An exposed strand edge flanked by hydrophobic side chains poses a double problem: a partner must satisfy the backbone's hydrogen bonds while fitting the uneven, oily surface alongside. The LysR substrate-binding domain-containing protein of Burkholderia gladioli presented such a site to a 63-residue minibinder. All structures and binding outcomes here came from prediction, not experiment.

Target sequence: MIATRIGAFRPVVCVSPALLEKRGIPGTPADLADMPCVRFNGPMFSPDWSFRCPDTGRLVILPISPRLQVSSPDAAVDAAIRGLGFTQLLHYHVAEAVDAGKLEIVLDSFELDTVPIQLVHVSRNMMPLKLRRFLDFATPRFRESLSRFARQT

Starting binder: MAIKLFVHYDEKSDKISFSVQNPGGYKIRLRFKKEDGDDYLYLVDKDNGSKLLPLKLEEFFKD

Predicted complex (target, then binder):
């Protein structure tokens, strides 16, 4: 099996401008302990938020006592836009809201490494022609469409 | 950790098929969908229906 990278997703913390003005800009993940937080709660999701310390490169795990837990990323985005709390999601969930000025990204220096997204398939010497033609067609198009989600805004 | 989109060719059905391994708990999937008479392949988050990547298949093939 071969892994072909087509993009990467950036984990970000977002907040509404109004809530950010009211509560102040967090300087470190520890500052979020006193902030209202909205947690996306997936089936295999950790209850704690993870960050990377820029000075040491070490993992920082912040226990969250969320004001609100939601079961979908769109619900977390909506709650954050409404000013209910800070939320940690992948950039692709919030990109539209950030572009529209409805959310702001904070703690960007503490972001975990991006999450790569990969196509996994058989090697080219074992590859059926239809699969090879599909991958040759799809790979550059996936890369183009996903390129914006790995970038810092 | 990586999001893995497994891509297979099934000789019996003569079709490209997909499966997803996502250790982050996000339910990212590949889906075929017809919109406005055109066939598309989407990368979607099923829980919220977000569409990350429309790939119009009529430029190559429907399946």
């Amino acid at each position: 099996m071969i892994a072909t990278r087509i993009g990467a997703f950036r984990p970000v913390v977002c907040v509404s401008p109004a809530l950010l003005e009211k509560r102040g800009i967090p300087g470190t993940p520890a500052d979020l302990a006193d902030m209202p937080c909205v947690r996306f709660n997936g089936p295999m999701f950790s209850p704690d938020w993870s960050f990377r310390c820029p000075d040491t490169g070490r993992l920082v795990i912040l226990p969250i006592s969320p004001r609100l837990q939601v079961s979908s990323p769109d619900a977390a985005v909506d709650a954050a836009i409404r000013g209910l709390g800070f939320t940690q999601l992948l950039h692709y969930h919030v990109a539209e809201a950030v572009d529209a000025g409805k959310l702001e990204i904070v703690l960007d220096s503490f972001e975990l490494d991006t999450v790569p997204i990969q196509l996994v398939h058989v090697s080219r010497n074992m590859m059926p022609l239809k699969l090879r033609r599909f991958l040759d067609f799809a790979t550059p198009r996936f890369r183009e469409s996903l390129s914006r989600f790995a970038r810092q805004t | 950790m990586a999001i893995k989109l497994f891509v297979h060719y099934d000789e019996k059905s003569d079709k490209i098929s997909f499966s997803v391994q996502n250790p982050g708990g996000y339910k990212i999937r590949l889906r075929f969908k017809k919109e406005d008479g055109d066939d598309y392949l989407y990368l979607v988050d099923k829980d919220n229906g977000s569409k990350l990547l429309p790939l119009k298949l009529e430029e190559f093939f429907k399946d």

Below, binder residues are spelled out, and three-letter names belong to the target. In the starting design, the first baseline, binder strand 1 paired with the backbone of Pro116, Gln118 and Val120.

## Design 1: three leucines

With leucine 43 changed to tyrosine, leucine 52 to lysine and leucine 53 to glutamine, predicted affinity came out behind the baseline. These leucines, on strands 4 and 5, had covered target residues including Ile117, Tyr92 and Phe142. No reliable pose emerged, so the cost of bringing polar groups to that surface could only be inferred.

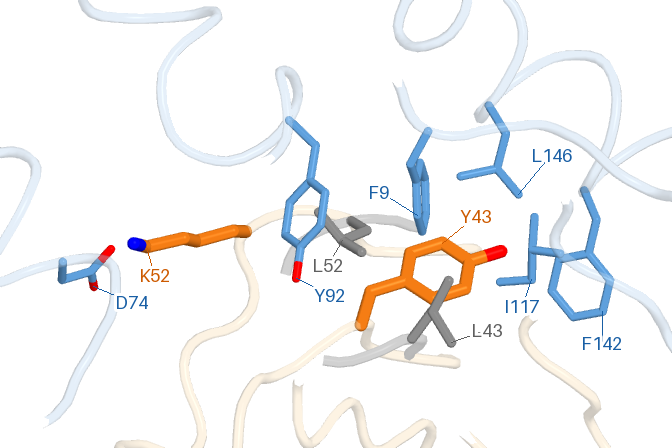
Leucine 52 to lysine and leucine 43 to tyrosine are laid onto the earlier pose, old side chains gray and new orange, with target residues including Tyr92 and Ile117 in blue. The close-ups each come from a single predicted structure, whose polar contacts are dashed; some don't hold up in repeat predictions, and the text doesn't count them.

## Design 2: positions 3, 43 and 52

Put simply, changing isoleucine 3 to valine, leucine 43 to isoleucine and leucine 52 to glutamine loosened predicted binding. Isoleucine 3, on strand 1, had rested against Phe9, Val115 and Ile117. Reduced hydrophobic coverage was a plausible cause, but the variant could not be placed with confidence.

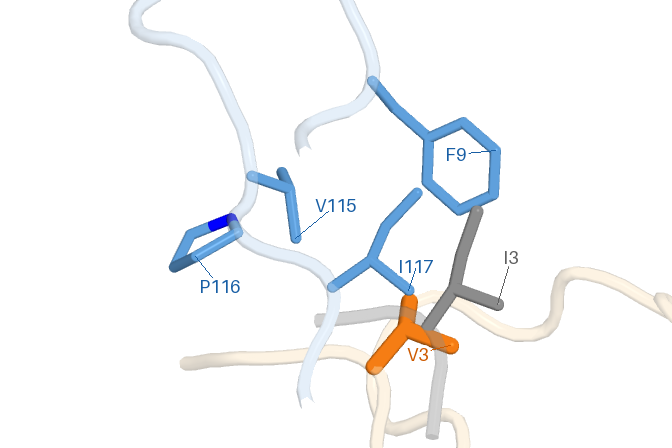
Isoleucine 3 to valine is shown beside target Phe9, Val115 and Ile117.

## Design 3: positions 26, 28 and 48

Modeled here were tyrosine 26 to isoleucine, isoleucine 28 to tyrosine and asparagine 48 to threonine, which appeared to leave binding unaffected. Tyrosine 28, on strand 3, added a hydrogen bond to Tyr92, while loop position 48 lost one to Asp74. Gains and losses may have canceled, and the baseline stood.

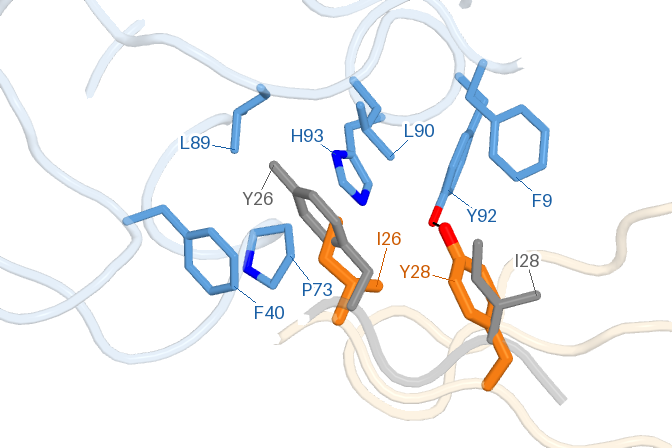
Tyrosine 26 to isoleucine and isoleucine 28 to tyrosine appear with target Phe9, Leu90, Tyr92 and His93.

## Design 4: positions 6 and 45

With phenylalanine 6 changed to tyrosine and aspartate 45 to glutamate, computed affinity came out about even. Tyrosine still touched Val120. The longer acid on strand 4 kept the hydrogen bond to His93, lost that to Tyr92 and approached the like-charged Asp74, without evident net cost. Neither change was kept.

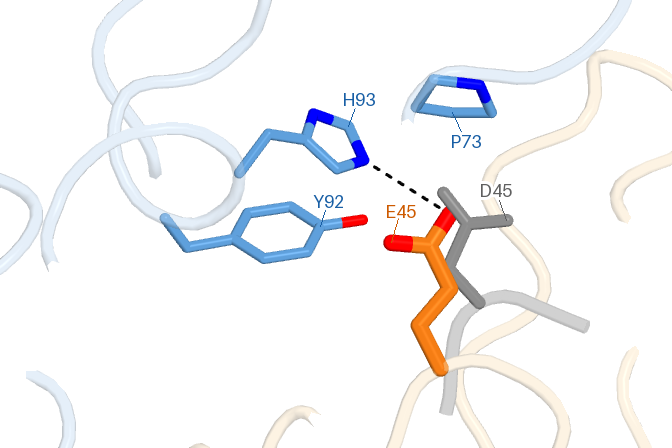
Aspartate 45 to glutamate is shown near target Pro73, Tyr92 and His93.

## Design 5: four scattered positions

Changing isoleucine 3 to valine, aspartate 14 to isoleucine, glycine 24 to glutamine and glutamate 59 to aspartate made the modeled binder stick less tightly. Aspartate 14, on strand 2, had formed a salt bridge with Lys130, which isoleucine could not supply. Without a dependable pose, the cause remained open.

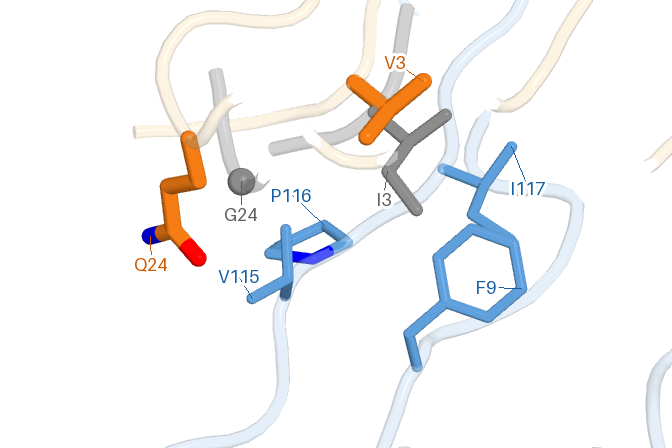
Isoleucine 3 to valine and glycine 24 to glutamine appear with target Phe9, Val115 and Ile117.

## Design 6: positions 27, 50 and 60

This model combined lysine 27 to methionine, serine 50 to leucine and phenylalanine 60 to tryptophan, and binding seemed essentially unchanged. Leucine reached Tyr92, but methionine let go of Pro43. On the binder's helix, tryptophan retained Phe134 and Phe137 while losing Arg133, so the larger ring found no new partner. The baseline stayed.

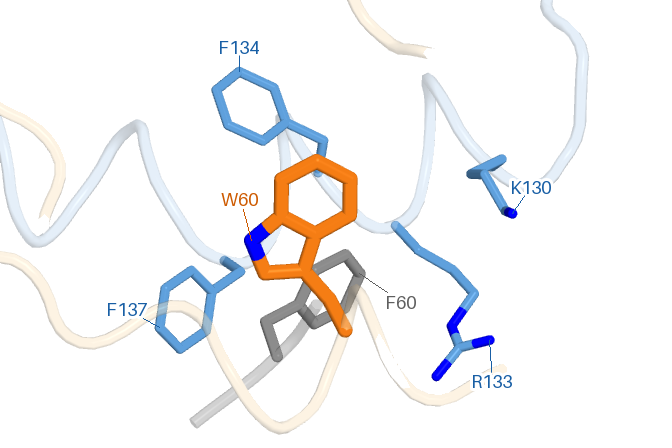
Phenylalanine 60 to tryptophan is shown with target Arg133, Phe134 and Phe137.

## Design 7: strand 1 and a loop

Predicted affinity fell behind the baseline on changing isoleucine 3 to leucine, phenylalanine 6 to lysine and aspartate 47 to glutamate. Position 3 kept its backbone hydrogen bonds but lost Val115, and position 6 lost Val120. Strand pairing apparently needed support from the side chains around it.

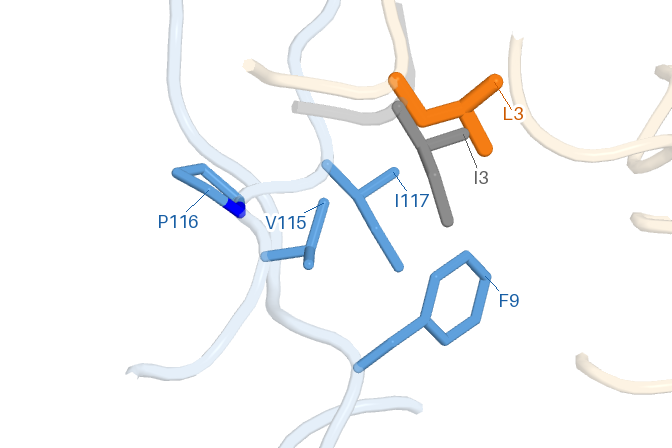
Isoleucine 3 to leucine appears beside target Phe9, Val115 and Ile117.

## Design 8: positions 18, 28 and 51

Put simply, phenylalanine 18 to isoleucine, isoleucine 28 to methionine and lysine 51 to arginine tightened predicted binding. Among these strand residues, isoleucine kept Phe134, methionine kept Phe9 but lost Tyr92, and arginine had no lasting partner. The benefit may have been indirect, as valine 7 reached Leu135 and leucine 53 reached Ile6 and Leu146. This became the baseline.

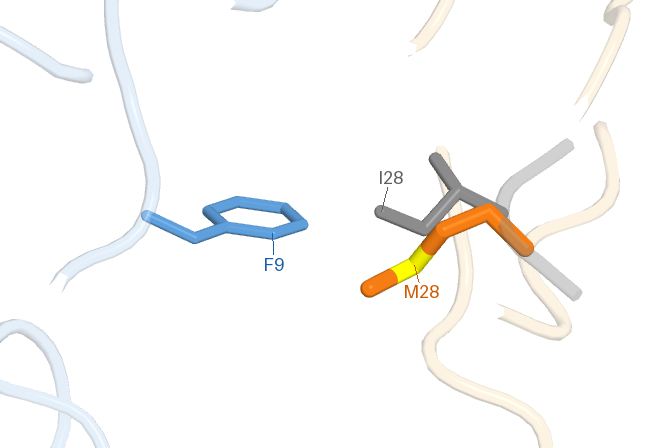
Isoleucine 28 to methionine is shown by target Phe9, with the old binder laid onto the new pose.

## Design 9: strands 1 and 2

Modeled next were isoleucine 3 to asparagine, tyrosine 9 to tryptophan and isoleucine 18 to aspartate, which appeared to impair binding. Asparagine lost Val115 and Ile117, tryptophan traded Lys130 for Leu131, and aspartate left Phe134. Amides and carboxylates are costly to strip of water, which probably made them poor partners for these hydrophobic patches.

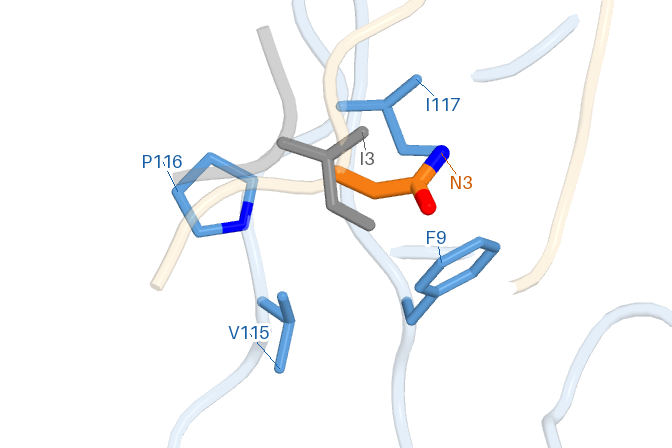
Isoleucine 3 to asparagine appears with target Phe9, Val115 and Ile117.

## Design 10: positions 53 and 60

With leucine 53 changed to tryptophan and phenylalanine 60 to methionine, computed affinity trailed the baseline. Tryptophan hydrogen-bonded to Ser145 but gave up Ile6, Phe142 and Leu146, while methionine lost Arg133. The indole may have been too bulky for the space leucine had occupied.

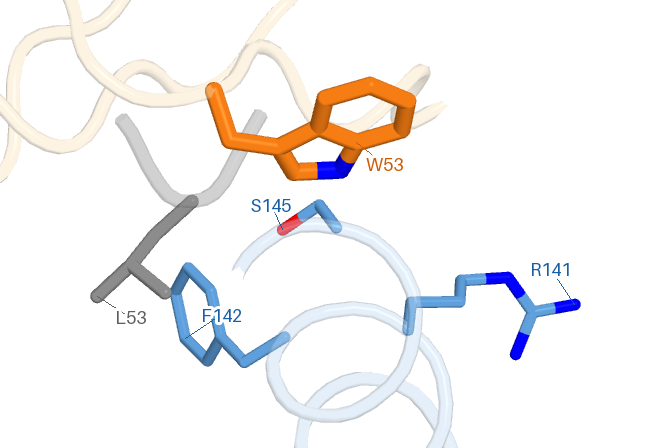
Leucine 53 to tryptophan is shown near target Arg141, Phe142 and Ser145, with the old binder laid onto the new pose.

## Design 11: two loops

Changing glycine 24 to serine and asparagine 48 to threonine made the modeled binder stick more tightly, and both changes entered the baseline. Serine made no persistent contact. Threonine settled against Phe40 and Pro73, perhaps helped by its methyl group, whereas asparagine had only grazed Pro73 and His93. The same threonine had appeared in the neutral design 3, so context may have mattered.

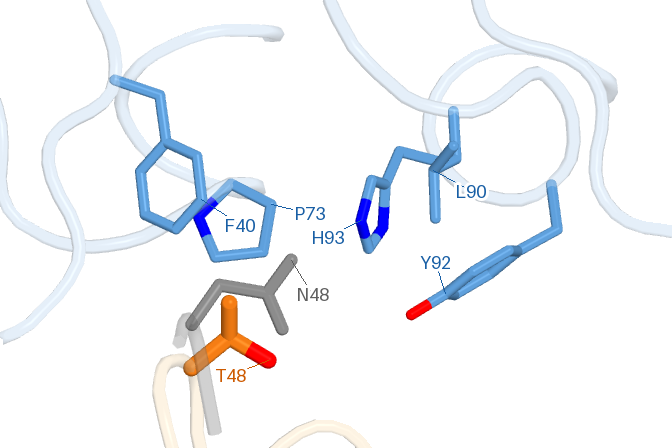
Asparagine 48 to threonine appears with target Phe40, Pro73 and His93.

## Design 12: positions 14, 23 and 55

Modeling aspartate 14 to asparagine, proline 23 to alanine and leucine 55 to phenylalanine suggested impaired binding. The neutral amide forfeited the salt bridge and backbone hydrogen bond with Lys130. On strand 5, phenylalanine lost leucine's contacts with Phe134 and Ala138. Either loss could have contributed, while loop position 23 remained peripheral.

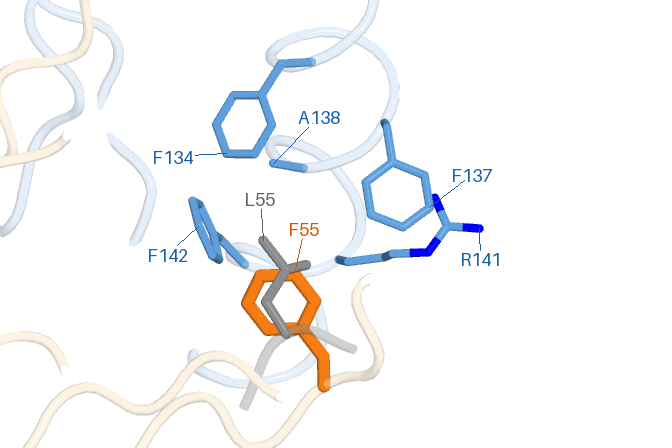
Leucine 55 to phenylalanine is shown with target Phe134, Phe137, Ala138, Arg141 and Phe142.

## Design 13: positions 4, 47, 53 and 54

With lysine 4 changed to arginine, aspartate 47 to leucine, leucine 53 to alanine and proline 54 to glutamate, predicted affinity came out ahead. Arginine added a hydrogen bond to Gln118, and loop position 47 moved from Pro43 to Phe40 and Pro73, suitably nonpolar partners for leucine. Alanine lost Ile6 but still reached Phe142 and Leu146; glutamate merely brushed the target. All four changes were carried forward, their individual contributions unresolved.

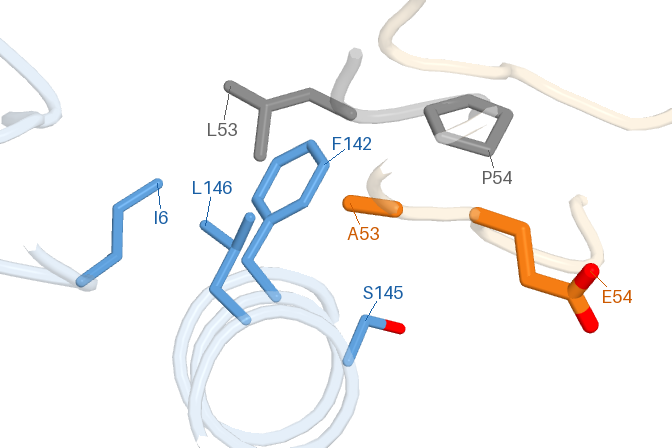
Leucine 53 to alanine and proline 54 to glutamate appear with target Ile6, Phe142, Ser145 and Leu146.

## Design 14: strand 5

Put simply, alanine 53 to tyrosine with lysine 56 to glutamine made predicted binding far weaker. Tyrosine added contacts with Arg141 and Ser145 and hydrogen-bonded to the backbone of Arg141 and Phe142, while position 56 stayed marginal. These contacts did not explain the decline, although crowding against the target helix would also have fitted the earlier tryptophan result.

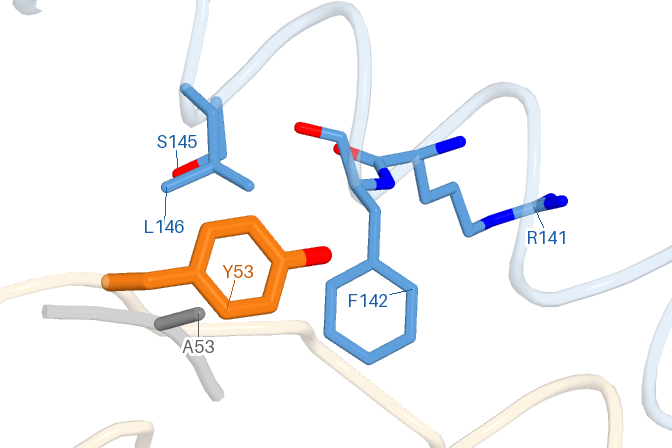
Alanine 53 to tyrosine is shown with target Arg141, Phe142, Ser145 and Leu146.

## Design 15: positions 2 and 52

Modeled in this case were alanine 2 to glycine and leucine 52 to tyrosine, which appeared to impair binding. Lacking a methyl group, glycine only skimmed Pro116. Tyrosine retained Phe9 and Phe149 but lost Tyr92, as did methionine 28, suggesting a poorer fit around that target ring.

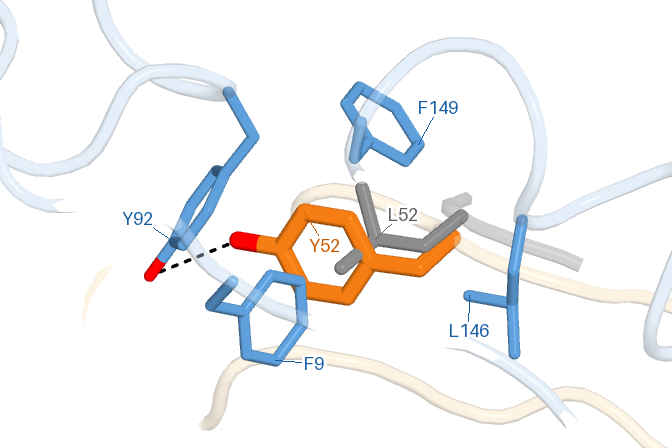
Leucine 52 to tyrosine appears with target Phe9, Tyr92 and Phe149.

## Design 16: three loop positions

With methionine 1 changed to proline, tyrosine 26 to leucine and leucine 47 to proline, computed affinity came out ahead, giving a new baseline. Position 1 exchanged Val115 for Met44, leucine 26 kept Met44 and Leu90, and proline 47 lay against Pro73 and Asp74. Proline restricts backbone motion, so stiffer loops may have helped.

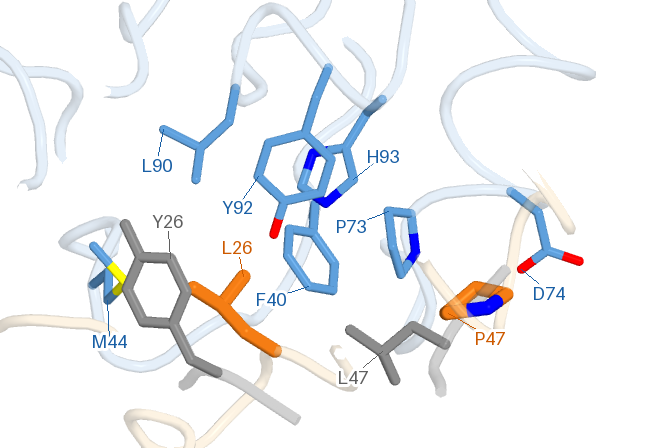
Tyrosine 26 to leucine and leucine 47 to proline appear with target Met44, Pro73, Asp74 and Leu90.

## Design 17: positions 2, 52 and 53

Changing alanine 2 to glutamine, leucine 52 to methionine and alanine 53 to glutamine made the modeled binder stick far less tightly. Position 2 still met Pro116, but the pose shifted, with position 52 leaving Tyr92 and Phe149, and position 53 leaving Phe142 and Leu146. Longer, flexible side chains, one of them polar, apparently suited this patch poorly.

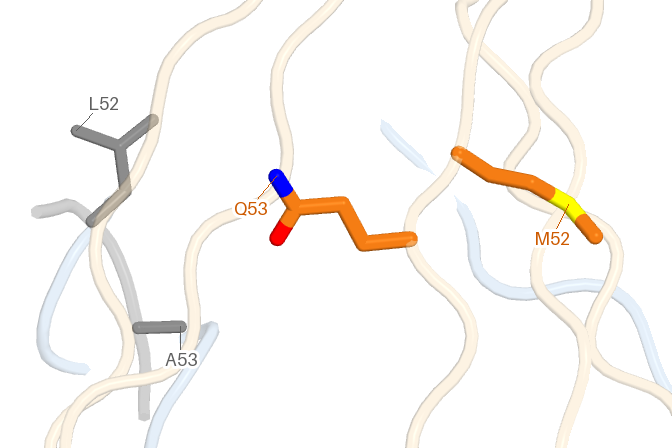
Leucine 52 to methionine and alanine 53 to glutamine are shown with the old binder laid onto the new pose and no target residue near enough to draw.

## What the predictions favored

Design 16 was the best overall, with predicted binding far better than at the start.

Its sequence: PAIRLFVHYDEKSDKISISVQNPSGLKMRLRFKKEDGDDYLYLVDKPTGSRLAELKLEEFFKD

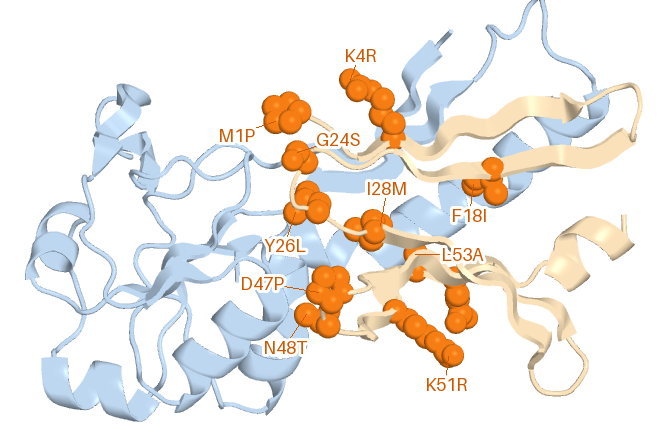
The final complex is shown with the target pale blue, the binder pale orange and side chains that differ from the start as orange spheres.

The predictions favored a strand paired with the target through binder positions 3, 5 and 7, with isoleucine 3 against Phe9 and Ile117. Leucine 52, alanine 53, leucine 55 and phenylalanine 60 covered the hydrophobic helical surface, and aspartate 14 paired with Lys130. Improved designs also brought arginine 4 to Gln118 and uncharged loop residues to positions 26, 47 and 48.

Disfavored designs replaced isoleucine 3 or leucine 52, removed the charge at position 14, or put an aromatic ring or glutamine at position 53. Because changes always came in groups, these preferences remained inferences, but an added hydrogen bond was evidently no guarantee of tighter predicted binding.